Interface swaps in a nanobody designed against a bacterial GAF domain-containing protein

The target is a bacterial GAF domain-containing protein.

Target sequence: MPKNSSSDMTDPLDSQIATLCGRVEALVPGCRAGVCIASADHTKLERSVFPNLPPTFQQAIKELPMGPPYIGCCTAAMQGNQIITVHDLEKESRFSDLFIATCLSHGIRSLRSRPVYGRAEAAIGTFVMGYGEPSDDQRFDLPYIDFAADAVGAMLQRELDRTRGPLSSH

Starting nanobody, numbered sequentially along the chain: QVQLVESGGGLVQAEGSLRLSCLVSGDVSSEYPMGWYRQAPGKQREFVARILFFDKLNYADSVRGRFTISKDNSKKTLYLQMGSLQPEDTAVYYCRLSTPRDYWGQGTQVTVSS

This is the structural model for those sequences.
């Protein structure tokens, strides 16, 4: 049985993201929040932190490809530079069945994926909120959630600066 | 090279039963979700039933209570037991394997006569 390696609470970045997601979840009953991070070459999802979803969820989305033939909500949001909202995953047809089945298997029935940015134009990840039932835009249109997404972008950019230095950021 | 081959379709009278099979060949993990979809002439392909991760079952409302999805991993086969069939169930039925690269079978025709 493969080990759970989707998130590491001893990793400072993962811990910061998990703390932020936990605060969002405390403010928004029924919400599960998390972050997906693209690989540096934008070919796959490299890393995810969903502090209140089981490790099997994070294992299932680890290293999924960023583009066709696979189409996931997070990967589409990053590549299209657009917020993507799914009001009911059971009725959704835009995305690969693997994405839909992964969410449904883990109790997620609706979600919003918002691309997050550092200094570059290309999204470096997504901030994700999900619920266990179908939801309308009102469940997702929360001003403090926009602020949380911006904070994630800043966290990700700081980590890039730390590991690569300011000159390598572009 | 993953292949899905459906079988078990045919002509059946209303209120009858039919069992569809989908044989998976090729080197692929049995843990990926699998399901059945159908397409009637002139209509969009629609979801029928699927087995999600952890063997959770998911059915379209139109078939809940009448159809049963199951799998036998040792035989690499997905099944759809269809009962209480109605003319509205007439369609080509497709098997689907939900990996990052989606795989579909060729389909098997089910025709329900009144």
């Amino acid at each position: 049985m493969p080990k759970n390696s989707s998130s590491d609470m001893t990793d400072p970045l993962d811990s910061q993201i998990a703390t932020l997601c936990g605060r969002v979840e405390a403010l928004v009953p029924g919400c599960r929040a998390g972050v997906c991070i693209a690989s540096a070459d934008h070919t796959k999802l490299e890393r995810s932190v969903f502090p209140n979803l089981p490790p099997t969820f994070q294992q299932a989305i680890k290293e999924l490809p960023m583009g066709p033939p696979y189409i996931g909500c997070c990967t589409a949001a990053m590549q299209g530079n657009q917020i993507i909202t799914v009001h009911d995953l059971e009725k959704e047809s835009r995305f690969s069945d693997l994405f839909i089945a992964t969410c449904l298997s883990h109790g997620i029935r609706s979600l919003r994926s918002r691309p997050v940015y550092g200094r570059a134009e290309a999204a470096i990840g997504t901030f994700v909120m999900g619920y266990g039932e179908p939801s309308d835009d009102q469940r997702f249109d929360l001003p403090y959630i926009d602020f949380a997404a911006d904070a994630v972008g800043a966290m990700l950019q700081r980590e890039l600066d730390r590991t690569r230095g300011p000159l390598s950021s572009h | 090279q993953v292949q899905l081959v459906e079988s078990g379709g045919g002509l059946v009278q209303a209120e009858g039963s039919l069992r569809l099979s989908c044989l998976v060949s090729g080197d692929v993990s049995s843990e990926y979700p699998m399901g059945w979809y159908r397409q009637a002439p002139g209509k969009q392909r629609e979801f029928v039933a699927r087995i999600l991760f952890f063997d959770k079952l998911n059915y379209a409302d139109s078939v809940r209570g009448r159809f049963t999805i199951s799998k036998d991993n040792s035989k690499k086969t997905l099944y759809l037991q269809m009962g209480s069939l109605q003319p509205e169930d007439t369609a080509v039925y497709y098997c689907r394997l939900s990996t990052p690269r989606d795989y579909w079978g060729q389909g098997t025709q089910v025709t329900v006569s009144s």

All structures and binding effects are predictions drawn from computed interfaces, not measurements.

The first variant carries R96Q in the binder's CDR3, where Arg96 forms a salt bridge with target Asp97. Predicted binding drops sharply. No reliable complex emerges, probably because neutral glutamine cannot replace the charge pairing.

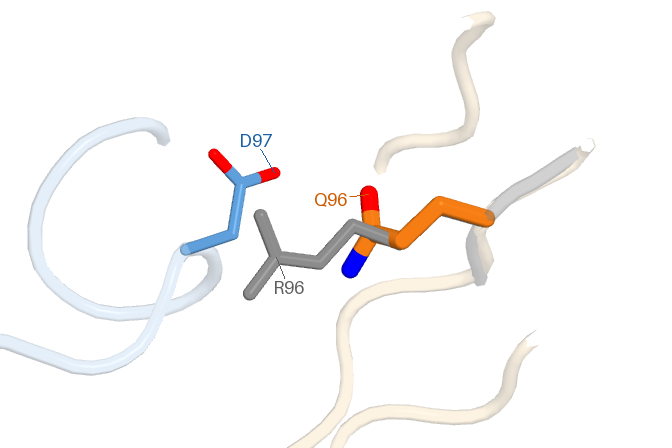
R96Q overlaid on the baseline pose by target Asp97, with the old side chain gray, the new one orange and the target blue. In every panel, a dashed line is a polar contact in that particular model; the text follows the consensus of the predictions, so the two can differ.

L52Q alters a CDR2 leucine resting against Ala101, Leu104 and Ser105 on a target helix. In the model, this is a large step backward. The binder finds no dependable placement, suggesting that a polar amide suits this mostly nonpolar patch poorly.

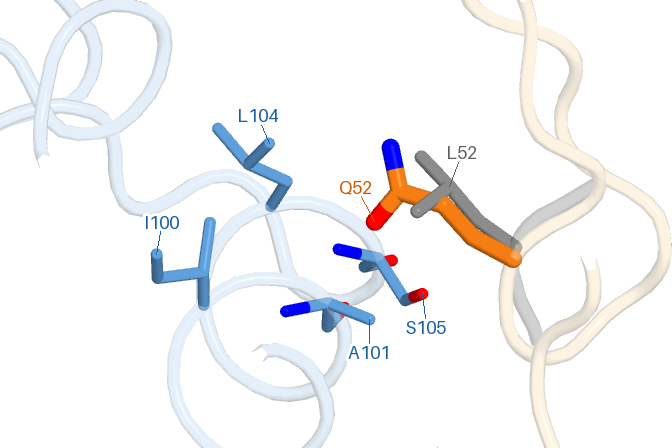
L52Q overlaid on the baseline pose by target Ile100, Ala101, Leu104 and Ser105.

R50Y and F53L come together in CDR2. Arg50 pairs with target Asp97, while Phe53 covers target Leu98, Ala101, Thr102 and Ser105, with a backbone hydrogen bond to that serine. The swaps appear to leave predicted affinity far lower. Docking becomes uncertain; the lost charge, the lost aromatic surface or both could be responsible.

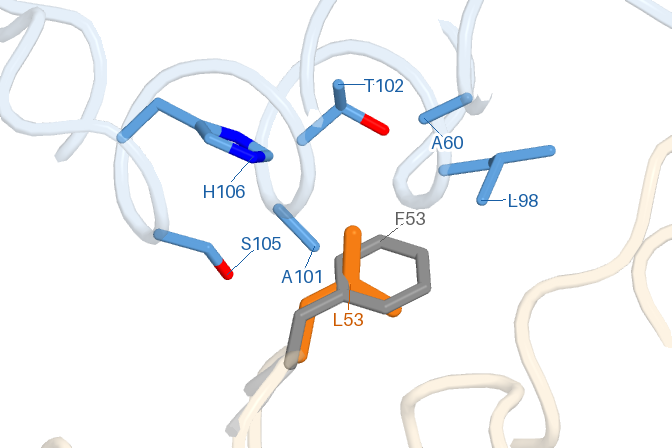
F53L overlaid on the baseline pose by target Ala60, Leu98, Ala101, Thr102, Ser105 and His106.

The next variant combines K56L in CDR2 with S98N in CDR3. Lys56 hydrogen-bonds to the backbone of target Ser105, and Ser98 hydrogen-bonds to target Asp97 while touching Leu98. As modelled, it looks like a much worse binder than the baseline. No clear binding mode remains. Leucine's side chain cannot hydrogen-bond and asparagine may crowd the helix, but their effects cannot be separated.

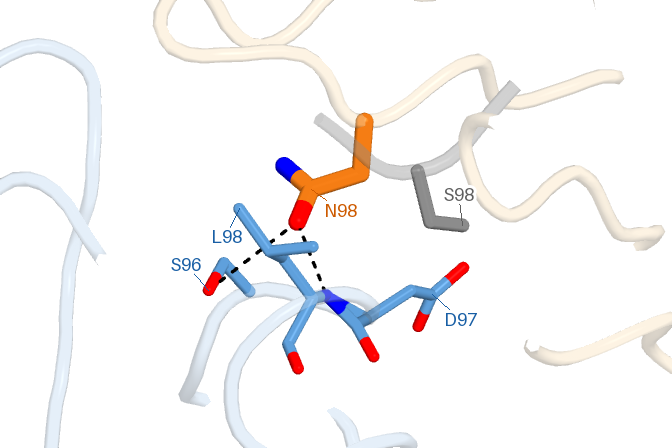
S98N beside target Ser96, Asp97 and Leu98.

N58A shortens a CDR2 residue that only grazes target Glu90 and Leu104. The variant shows much better predicted binding and becomes the baseline. Ala58 merely brushes Glu90, but the binder shifts: its Pro33 gains contact with target Asp97 and Leu98, and its Tyr37 settles against Asp97. Binder Leu52 and Phe53 leave target Leu104 and Ser105, respectively. The gain may come from this repositioning more than from any contact of the alanine.

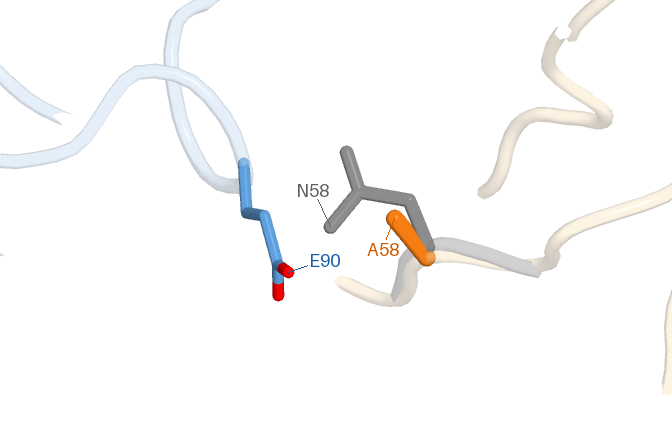
N58A near target Glu90, with the old binder overlaid on the new pose.

P33K and P100R replace binder prolines: Pro33 in CDR1 touches target Asp97, Leu98 and Ala101, and Pro100 in CDR3 touches Leu98. The variant is expected to bind far less tightly than the baseline. It cannot be placed reliably. Long, charged side chains may fit badly around Leu98, or the loops may need proline's rigidity.

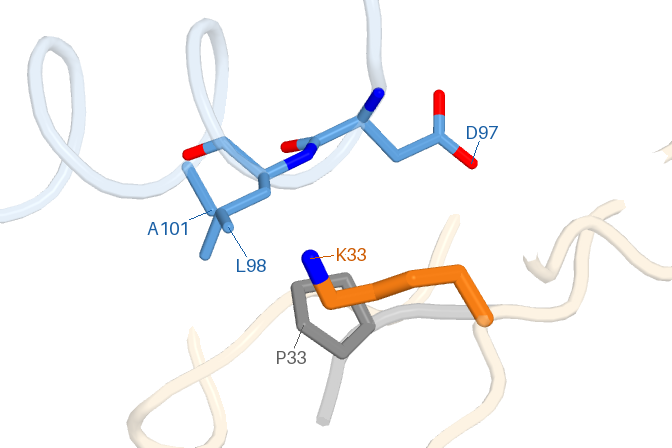
P33K beside target Asp97, Leu98 and Ala101.

D102E lengthens a CDR3 aspartate that scarcely reaches target Pro69 and Ser96. Predicted binding rises, and the swap joins N58A in the baseline. Glu102 lies against Ser96 and hydrogen-bonds to it, plausibly because the extra methylene supplies the reach. The gain comes although binder Phe53 leaves target Thr102 and binder Arg64 approaches the like-charged target Lys91.

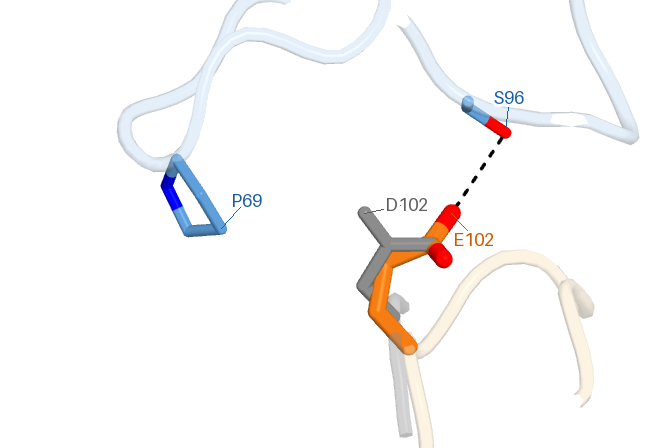
D102E beside target Pro69 and Ser96.

E31D shortens a CDR1 glutamate with no consistent target contact. The predicted effect is about neutral, and the baseline keeps Glu31. Asp31 makes no lasting contact either, which likely explains the indifference.

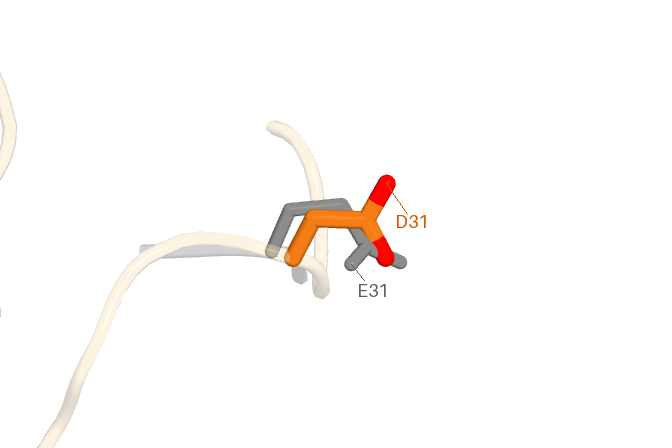
E31D, with no target residue near enough to draw.

S98L replaces binder Ser98, which now hydrogen-bonds to the backbone of target Asp97 and nestles against Asp97 and Leu98. The swap seems to leave computed affinity far lower. No convincing complex forms, perhaps because leucine adds bulk and removes the hydroxyl.

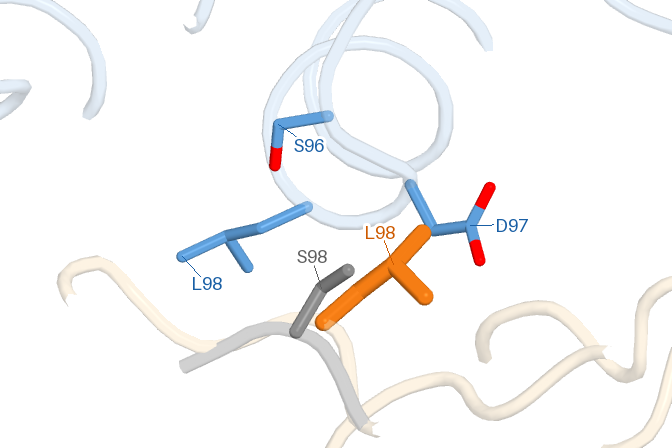
S98L overlaid on the baseline pose by target Ser96, Asp97 and Leu98.

S98G removes the same serine's side chain from beside target Asp97 and Leu98. The modelled variant looks like a much poorer binder than the baseline. Gly98 hardly meets either residue, and binder Glu102 loses its hydrogen bond to target Ser96. New contacts from binder Pro33, Arg50 and Leu52 to target Ala101, Ile100 and Leu104, respectively, do not compensate. Small size alone is apparently insufficient.

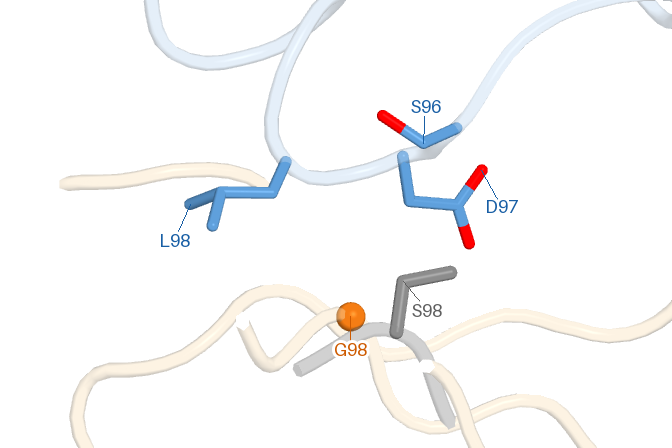
S98G beside target Ser96, Asp97 and Leu98.

S98T adds a methyl group to that serine, keeping a hydroxyl at the position facing target Asp97. The variant shows much poorer predicted binding. The binder docks differently, with Thr98 against target Asp146 and Phe147, suggesting that the original site cannot accommodate even a small branch.

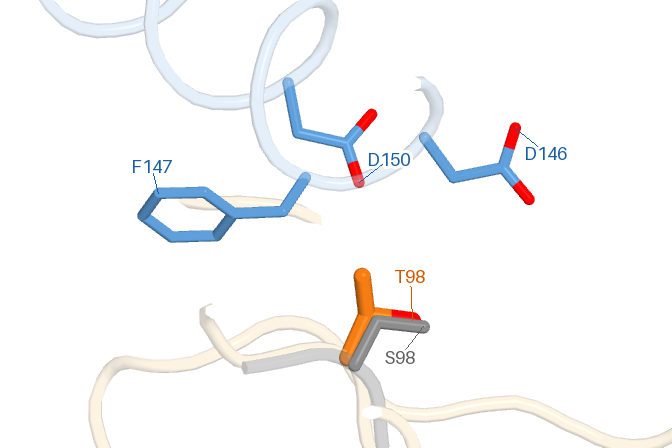
S98T near target Asp146, Phe147 and Asp150, with the old binder overlaid on the new pose.

Y32L is paired with R96Y. Tyr32 in CDR1 leans on target Leu98, while binder Arg96 pairs with target Asp97 and hydrogen-bonds to the backbone of target Phe95. By prediction, the variant should bind far less tightly than the baseline. Its placement is unresolved. Losing the salt bridge probably contributes, and losing the ring over Leu98 may too.

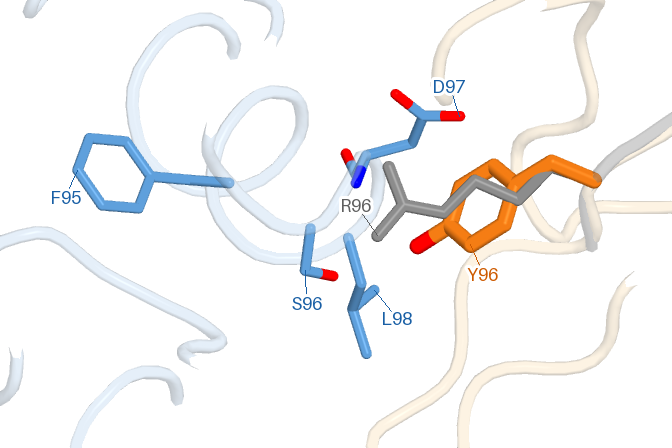
R96Y overlaid on the baseline pose by target Phe95, Ser96, Asp97 and Leu98.

F54G and A58N change CDR2, where Phe54 now has no stable target contact and Ala58 skims target Glu90. Modelled binding rises, and both swaps enter the baseline, reversing N58A. Gly54 makes no regular contact, but Asn58 now rests on Glu90 and hydrogen-bonds to its backbone. Binder Arg50 reaches target Ile100 and the Leu89 backbone, and binder Arg96 settles against Asp97. Framework Phe47 and Asp61 lose packing against target Lys91, and Phe47 loses a backbone hydrogen bond to target Ser93. Neither swap can be credited alone; the value of asparagine here seems to depend on its surroundings.

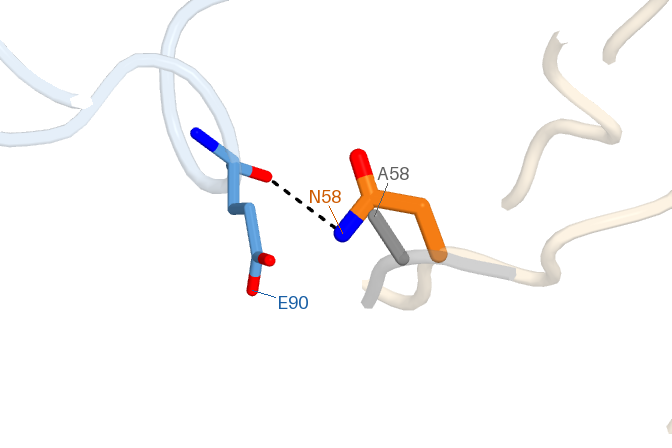
A58N beside target Glu90.

R96Y now comes alone, replacing the binder arginine that lies against target Asp97 in a salt bridge. The prediction is a step backward. Tyr96 still touches Asp97 and hydrogen-bonds to its backbone. Binder Ser98 gains a hydrogen bond to the target Leu98 backbone, while binder Glu102 loses packing against target Ser96. Neutral hydrogen bonds apparently do not make up for the charge pair.

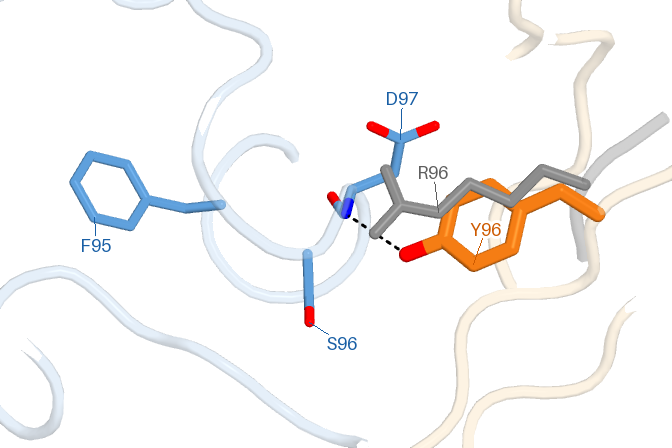
R96Y beside target Phe95, Ser96 and Asp97.

S98Y puts an aromatic ring where binder Ser98 meets target Asp97 and Leu98. It appears to leave predicted affinity far lower. No trustworthy arrangement emerges, consistent with a site that fits serine closely.

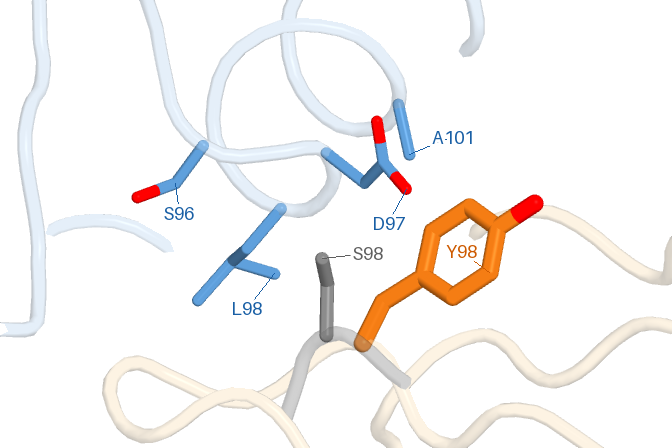
S98Y overlaid on the baseline pose by target Ser96, Asp97, Leu98 and Ala101.

The best design overall differs from the start by F54G and D102E. Its interface is modelled with confidence, and its predicted binding is far better than the starting nanobody's.

Final sequence: QVQLVESGGGLVQAEGSLRLSCLVSGDVSSEYPMGWYRQAPGKQREFVARILFGDKLNYADSVRGRFTISKDNSKKTLYLQMGSLQPEDTAVYYCRLSTPREYWGQGTQVTVSS

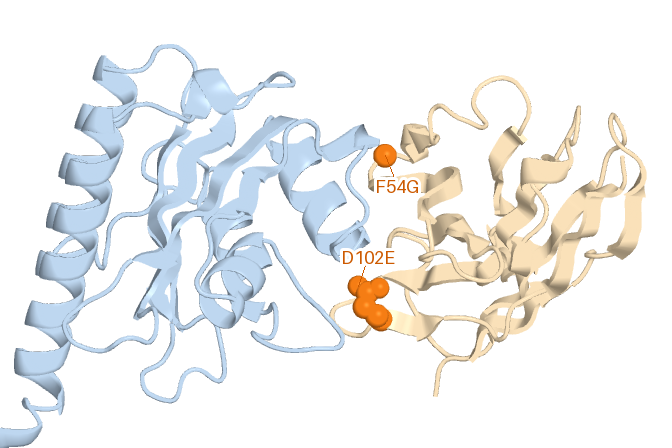
The final complex, with the target pale blue, the binder pale orange and the changed side chains as orange spheres.

The predictions favor a binder organized around target Asp97 and Leu98. Asp97 takes positive charges from binder Arg50 and Arg96, a hydrogen bond from Tyr37 and, at its backbone, another from the small, unbranched Ser98. Target Leu98 and Ala101 suit aromatic or nonpolar cover from binder Tyr32, Pro33, Leu52, Phe53 and Pro100. At the edges, the predictions favor glutamate at binder position 102, reaching target Ser96, and Gly54 together with Asn58, which meets target Glu90. They disfavor neutralizing Arg96, making Leu52 polar, exchanging both interface prolines for long cationic residues, and either enlarging or removing the side chain of Ser98.